# Designing a Minibinder for an ArnR1-like Winged Helix Domain

How can a small helical protein cover a surface that is oily in some places and charged in others? The site on this target, an ArnR1-like winged helix-turn-helix domain-containing protein from the TACK group of archaea, mixes leucines and phenylalanines with lysines, arginines and glutamates. A binder must bury the first kind without stranding the second. All structures and binding effects described here are computed, and none has been measured.

Target sequence: MKKYRSKLKIMSDMLSIIASEGRAGPTKIMYGANLSHERLVRYLNELEERGLIKEVKVEERSFYELTDKGSSFLTELRKLEAFAKAFGVEL

Starting binder sequence: MTEAELRALSPEGQRRRLREVKALLRAFKPLIRSFYAFMERWFMGDTSPAVLAEYADFERQAPRARRRLRAELRVAKRLTGE

Predicted starting complex, target first:
Amino acid sequence: MKKYRSKLKIMSDMLSIIASEGRAGPTKIMYGANLSHERLVRYLNELEERGLIKEVKVEERSFYELTDKGSSFLTELRKLEAFAKAFGVEL
Amino acid sequence: MTEAELRALSPEGQRRRLREVKALLRAFKPLIRSFYAFMERWFMGDTSPAVLAEYADFERQAPRARRRLRAELRVAKRLTGE
């Protein structure tokens, strides 16, 4: 049946990596969320456009941090995931 | 849980599972409500294929899960005498 992650799951994985690190570079996010470079760029752009993450430059290196909105999104998504899992429903 | 797995539990285990299934079924409407509220809050007005696929997948999974739990409830009630 369906073998790959949904959009929500991919976003959750990316935001979780950033949250656990406080800030995360593109490479950490790519490997931590198991993404190709193309998908990494596409989803980082989408998350930034939605205001869920922000880019922070430290000594010429790019890092990503969660915004307040991004933290709220991840918190709500995690609650929904846990609730759905109790029913055997995958998001 | 399969009927075989339910039968393998102690009488206490069977009653515990019965209570769990009842609680899950009571929480079904809250799950639906939570999903729609989340999607509306974060994806309102977004008609992209990915967002629409999320809605469609949920619309497919939730009723099937409910039916499976109702079937399990019937078995658990039979085994516990409720």

Edited residues always belong to the binder. Each design is made from the best design so far and compared with it.

## The aromatic center

Design 1. Phe35 touches target Leu80 and Leu91, Phe38 lies against target Leu8, Phe73, Glu76, Leu77 and Leu80, and Val51 grazes target Lys7. What follows from Phe35 to Tyr, Phe38 to Ile and Val51 to Trp?

Prediction: Predicted affinity falls sharply, and the starting design stays. The binder cannot be placed reliably, so the new contacts are unknown. A buried hydroxyl, a missing ring or added bulk could each be responsible.

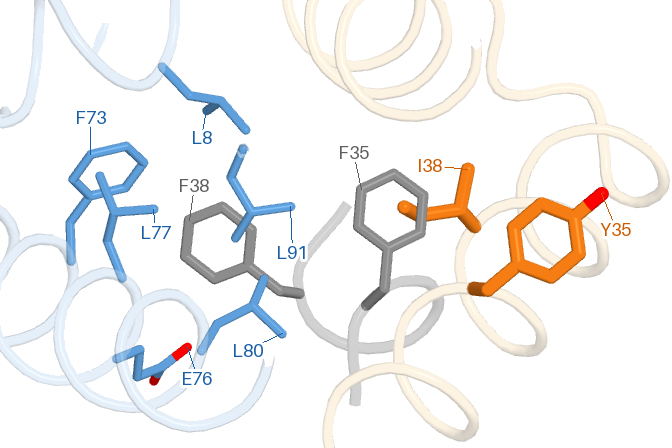
Phe38 to Ile and Phe35 to Tyr, laid onto the earlier pose near target Leu8, Phe73, Leu80 and Leu91, with old side chains gray, new ones orange and target residues blue. Each close-up shows one of several predicted models, with close polar atoms joined by dashes; the description keeps to bonds found in a majority of the models.

Design 2. Besides Phe35 on its leucines, Phe43 meets target Leu8, Arg50 and Phe73, while Gln61 touches target Val89 and hydrogen-bonds to the Glu90 backbone. How do Phe35 to Leu, Phe43 to Met and Gln61 to Arg fare?

Prediction: The design is far inferior by the score and is dropped. No dependable complex emerges. Losing both rings may loosen the nonpolar core, but no edit can be singled out.

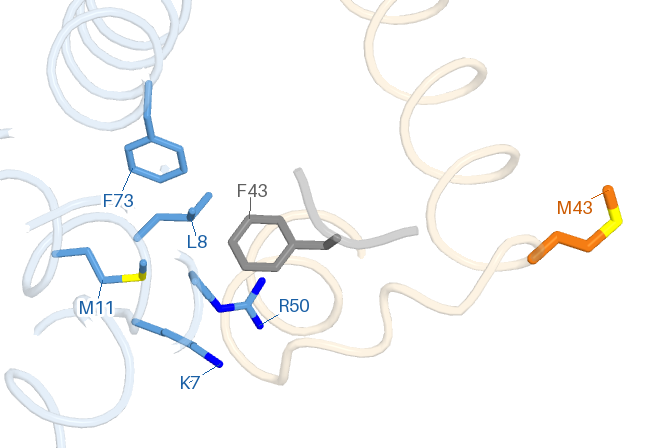
Phe43 to Met, laid onto the earlier pose beside target Lys7, Leu8, Met11, Arg50 and Phe73.

## The two flanks

Design 3. Pro30, within the binder's second helix, rests against target Phe83. What does Pro30 to Val do?

Prediction: The edit is predicted to boost binding and is carried forward. Valine keeps the Phe83 contact, and binder Val51 settles against target Lys7. Valine restores a backbone NH that proline lacks, which may let the helix sit better.

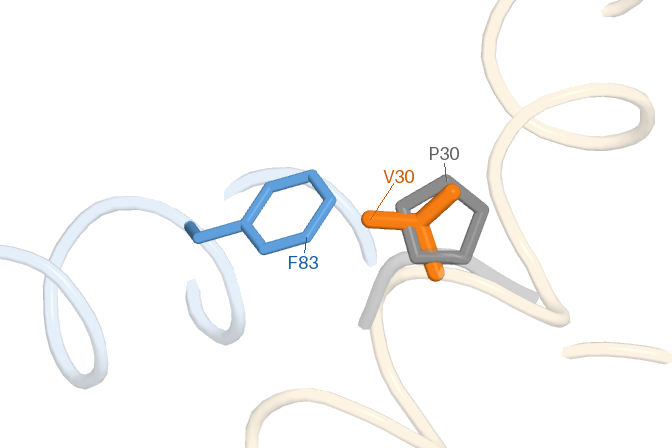
Pro30 to Val beside target Phe83.

Design 4. Ala50 touches target Lys7. What is the effect of Ala50 to Glu?

Prediction: Predicted affinity is about level, and the edit is not kept. The glutamate touches Lys7 but forms no salt bridge. Proximity to an opposite charge is apparently not enough.

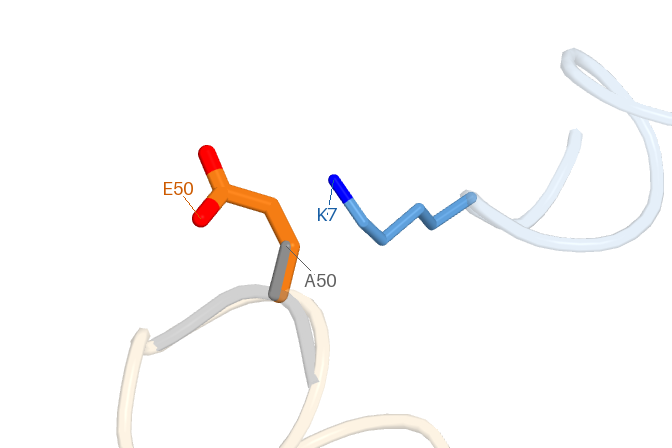
Ala50 to Glu beside target Lys7.

Design 5. Ile32 has no lasting target contact, Ala50 touches target Lys7, and Glu54 hydrogen-bonds to target Ser6 and the backbone of Lys7 and Leu8. What about Ile32 to Val, Ala50 to Glu and Glu54 to Val?

Prediction: This combination is superior by the score and becomes the best design so far. Glu50 now forms salt bridges with target Lys7 and Arg42 and a hydrogen bond with Tyr43, although it sits near the like charge of target Glu46. Val54 gives up the hydrogen bonds but touches Leu8, Val32 stays off the interface, and binder Phe58 gains target Leu91. Since Glu50 alone made little difference, a smaller, neutral residue at 54 may help it reach its partners, but the individual contributions are unresolved.

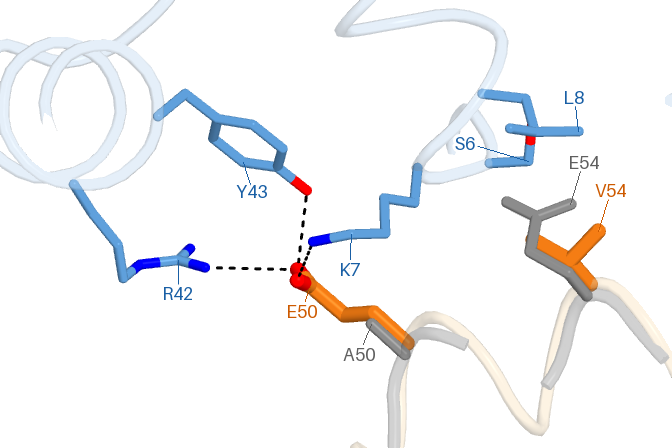
Glu54 to Val and Ala50 to Glu near target Ser6, Lys7, Leu8, Arg42 and Tyr43.

## Large side chains along the second helix

Design 6. Phe28 lies against target Phe87. How does Phe28 to Tyr compare?

Prediction: It is predicted to be severely damaging and is discarded. The complex has no trustworthy arrangement to inspect. Only a hydroxyl is added, so this spot may lack room or a hydrogen-bond partner for it.

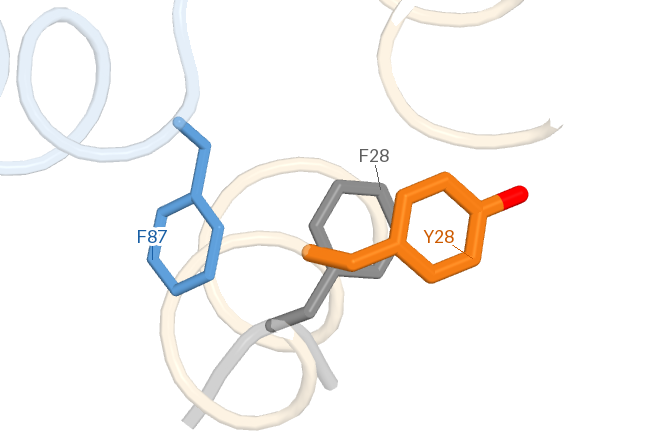
Phe28 to Tyr, laid onto the earlier pose beside target Phe87.

Design 7. Trp42 covers target Lys69, Ser72, Phe73 and Glu76, hydrogen-bonds to Glu76, and bonds through its backbone to target Arg50. What happens with Trp42 to Tyr?

Prediction: Predicted affinity falls, so tryptophan stays. Tyrosine keeps both hydrogen bonds, adds one to the Phe73 backbone and reaches Leu52, but leaves Ser72. Elsewhere, binder Glu50 loses its bridge to target Lys7. The broader indole probably fits in a way that an extra hydrogen bond cannot replace.

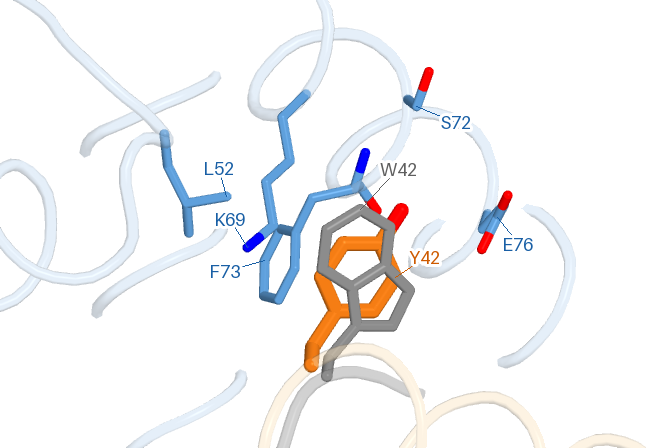
Trp42 to Tyr among target Leu52, Lys69, Ser72, Phe73 and Glu76.

Design 8. Phe38 nestles among target Leu8, Phe73, Glu76, Leu77 and Leu80. What does Phe38 to Ile do on its own?

Prediction: The edit is predicted to diminish binding and is set aside. Isoleucine reaches only Glu76 and Leu80, although binder Met39 picks up Leu8. It is suitably oily but seems too short to fill the pocket.

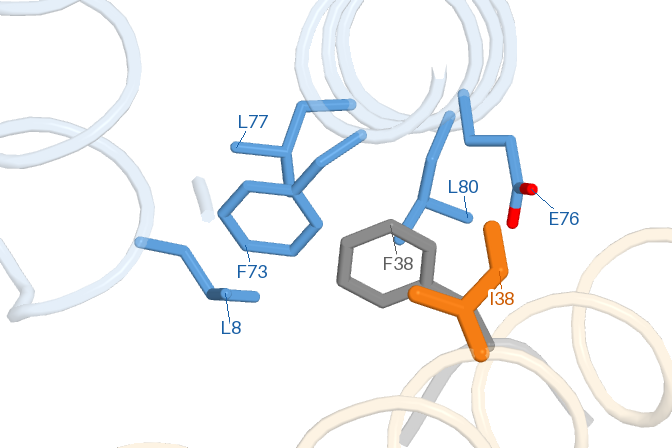
Phe38 to Ile among target Leu8, Phe73, Glu76, Leu77 and Leu80.

Design 9. Leu31 touches target Phe83, Ala84 and Phe87, Arg41 forms a salt bridge with target Glu76, and Leu69 meets target Phe87. What results from Leu31 to Ala, Arg41 to Glu and Leu69 to Ile?

Prediction: The design is inferior by the score and is not kept. Ala31 loses Ala84, Glu41 sets a negative charge beside Glu76, and Ile69 still touches Phe87. Thinner packing and repulsion are both plausible causes.

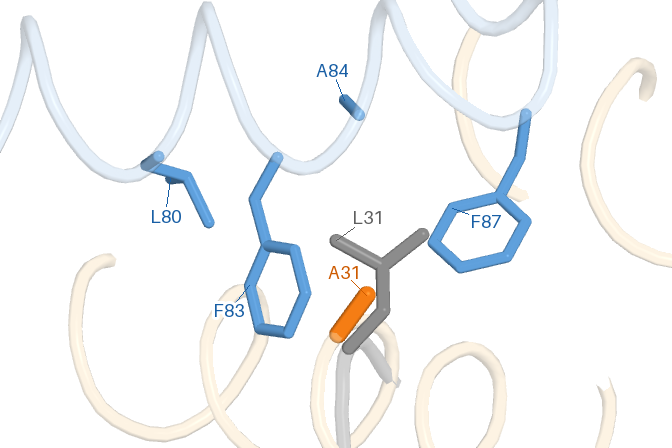
Leu31 to Ala near target Leu80, Phe83, Ala84 and Phe87.

## The ends of the interface

Design 10. Leu24 touches target Phe87. Does Leu24 to Met matter?

Prediction: The edit is predicted to be tolerated, with no clear gain, so leucine remains. Methionine only skims Phe87, suggesting that this outer contact contributes little.

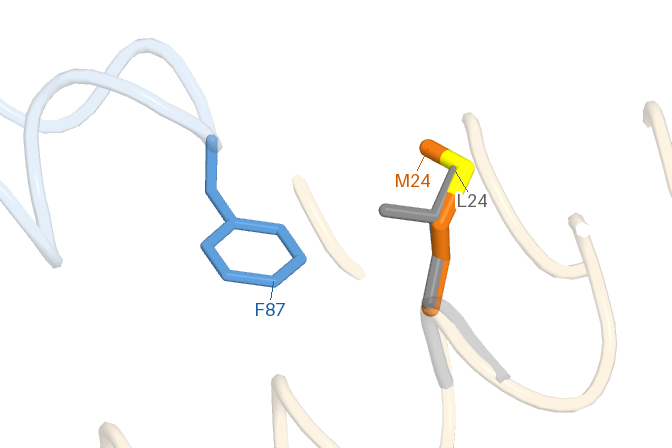
Leu24 to Met beside target Phe87.

Design 11. Val54 sits against target Leu8. What follows from Val54 to Ile?

Prediction: Predicted affinity falls steeply, and valine is retained. The binder's position becomes uncertain. An extra carbon on a rigid, branched side chain may crowd the target, whereas the original glutamate, though longer, could bend and hydrogen-bond.

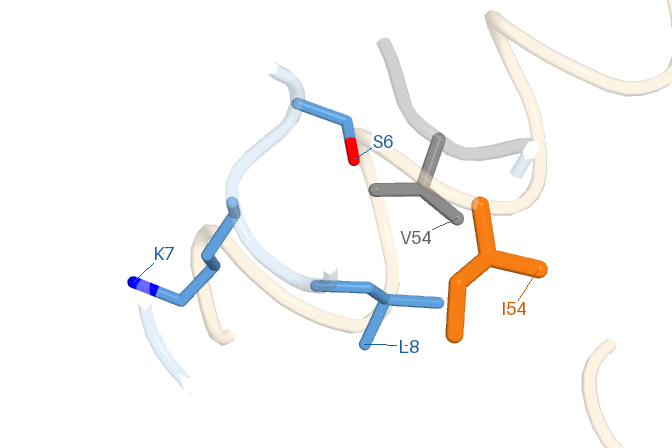
Val54 to Ile, laid onto the earlier pose near target Ser6, Lys7 and Leu8.

Design 12. Val30 touches target Phe83. How does Val30 to Thr fare?

Prediction: The two are about equal by the score, and valine stays. Threonine keeps the Phe83 contact. It shares valine's shape and backbone NH, which may count for more here than being wholly nonpolar.

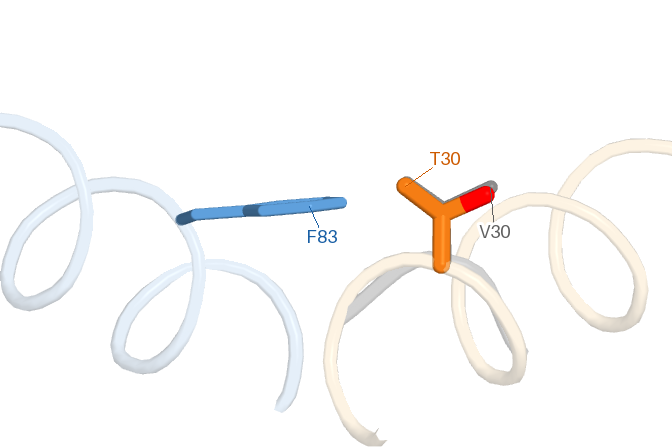
Val30 to Thr beside target Phe83.

## Around the target's tail

Design 13. Phe35 spans target Leu80 and Leu91, Val51 touches target Lys7, and Arg68 brushes target Phe87. What comes of Phe35 to Met, Val51 to Lys and Arg68 to Tyr?

Prediction: Together they are predicted to diminish binding and are dropped. Met35 holds only Leu91, Lys51 hardly meets Lys7, and Tyr68 finds no stable partner. Binder Glu50 loses both salt bridges, while binder Asp46 gains one with Lys7. The missing ring and the added positive charge may both contribute.

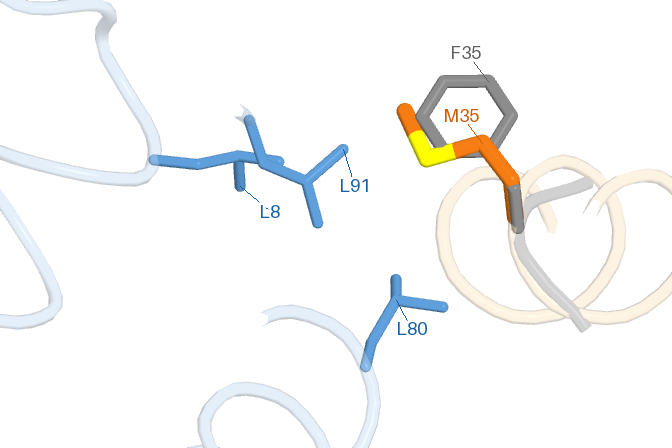
Phe35 to Met near target Leu8, Leu80 and Leu91.

Design 14. Leu24 touches target Phe87, Asp57 has no persistent contact, and Phe58 lies against target Val89 and Leu91. What about Leu24 to Arg, Asp57 to Phe and Phe58 to Tyr?

Prediction: The design is far inferior by the score and is abandoned. Arg24 still touches Phe87 and Phe57 reaches Glu90, but Tyr58 loses Leu91, and binder Gln61 loses its hydrogen bond to the Glu90 backbone. A disturbed grip on the target's tail is one possible explanation.

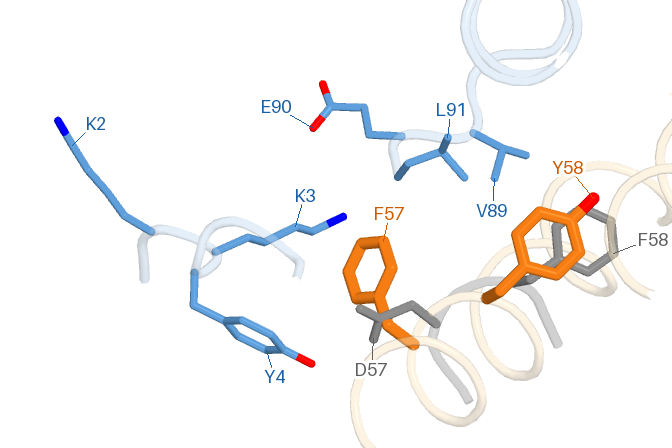
Phe58 to Tyr and Asp57 to Phe near target Lys2, Lys3, Tyr4, Val89, Glu90 and Leu91.

## The periphery and the charged patch

Design 15. Lys29, in the second helix, makes no regular contact with the target. What does Lys29 to Pro do?

Prediction: Predicted affinity is essentially unchanged, and the edit is not adopted. Proline also stays clear of the target, while gains and losses elsewhere may offset each other. Proline's cost in this helix seems to depend on its position.

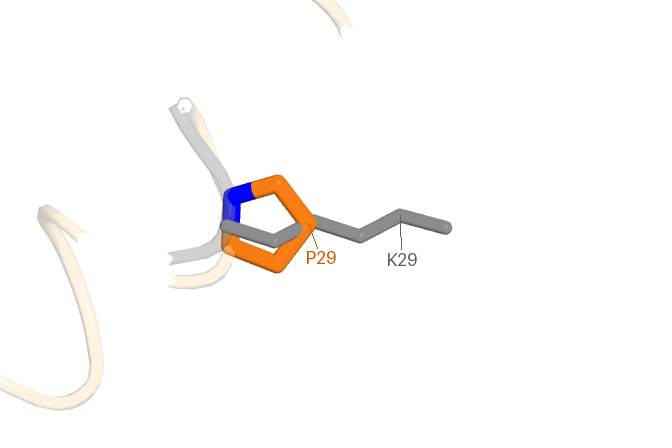
Lys29 to Pro, with no target residue close enough to draw.

Design 16. Ser34 lightly brushes target Leu80 and Phe83. What is the effect of Ser34 to Ala?

Prediction: The edit is predicted to be damaging, so serine stays. Alanine grazes only Leu80, and distant binder Glu50 loses its bonds to target Lys7 and Tyr43. Design 15 loses those too at no clear cost, so the contacts leave this result unexplained.

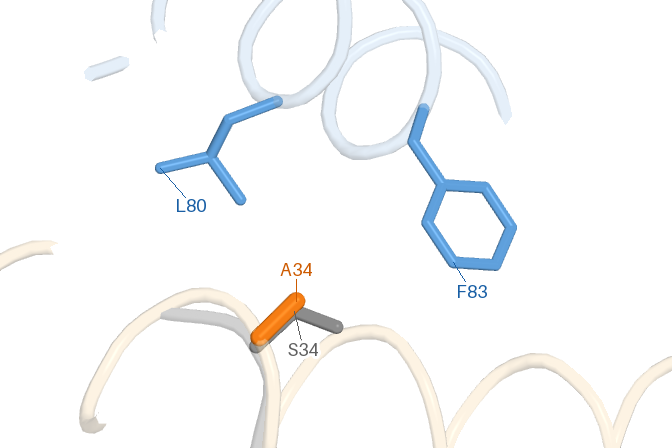
Ser34 to Ala beside target Leu80 and Phe83.

Design 17. Glu50 pairs with target Lys7 and Arg42 and hydrogen-bonds to Tyr43, close to target Glu46. How does Glu50 to Phe compare?

Prediction: Predicted affinity falls, and glutamate is kept. The ring touches Lys7 and Met11 but cannot replace the polar bonds, and binder Trp42 loses its backbone bond to target Arg50. With Val54 present, this patch appears to suit a carboxylate better than nonpolar bulk.

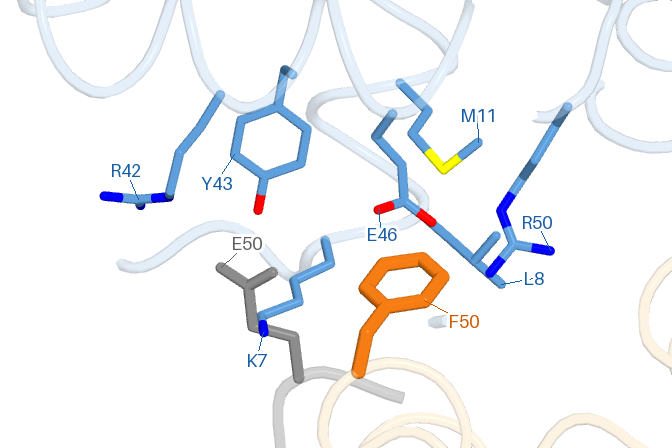
Glu50 to Phe among target Lys7, Leu8, Met11, Arg42, Tyr43, Glu46 and Arg50.

## The pocket beside Leu80

Design 18. Ser34 skims target Leu80 and Phe83, Phe35 touches Leu80 and Leu91, and Phe38 occupies the pocket lined by target Leu8, Phe73 and Leu77. What follows from Ser34 to Ile, Phe35 to Tyr and Phe38 to Tyr?

Prediction: The edits are predicted to diminish binding greatly and are not kept. No credible bound arrangement is found. Hydroxyls in oily surroundings, or crowding at 34, could be the cause.

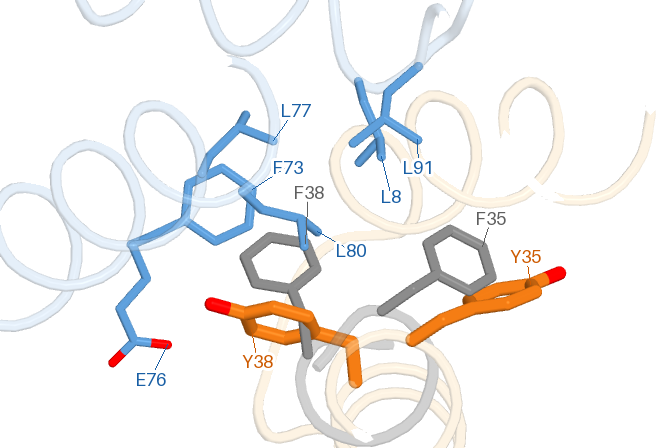
Phe38 to Tyr and Phe35 to Tyr, laid onto the earlier pose near target Leu8, Phe73, Leu77, Leu80 and Leu91.

## What this target asks of a binder

The overall best is Design 5, which carries Pro30 to Val, Ile32 to Val, Ala50 to Glu and Glu54 to Val. It is far superior to the start by the score, and its interface is predicted with confidence.

Final binder sequence: MTEAELRALSPEGQRRRLREVKALLRAFKVLVRSFYAFMERWFMGDTSPEVLAVYADFERQAPRARRRLRAELRVAKRLTGE

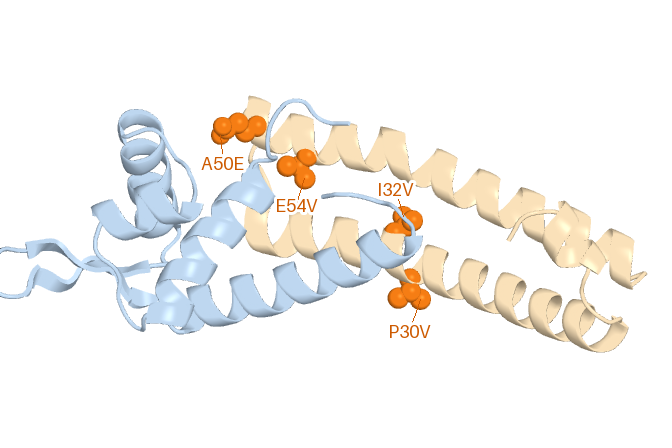
The final complex, with the target pale blue, the binder pale orange and side chains that differ from the start as orange spheres.

The predictions favor an aromatic center: binder Phe38 in the pocket of target Leu8, Phe73, Leu77 and Leu80, Trp42 across target Lys69 to Glu76, and Phe28 against target Phe87. Binder Leu31, Phe35, Phe43 and Phe58 complete the nonpolar face, although they are tested only alongside other edits.

Around this face, the predictions favor valine or threonine at binder position 30, serine at 34, and Glu50 facing target Lys7 and Arg42, together with a compact Val54. In the model, binder Arg41 and Asp46 pair with target Glu76 and Arg50, respectively, and binder Gln61 holds the target's Glu90 backbone. Binder positions 24 and 29 accept the single edits tried.

The predictions argue against smaller side chains at 38 or 42, tyrosine at 28, proline at 30, alanine at 34, phenylalanine at 50 and isoleucine at 54. Less directly, they discourage replacing Phe35 or placing a negative charge opposite target Glu76.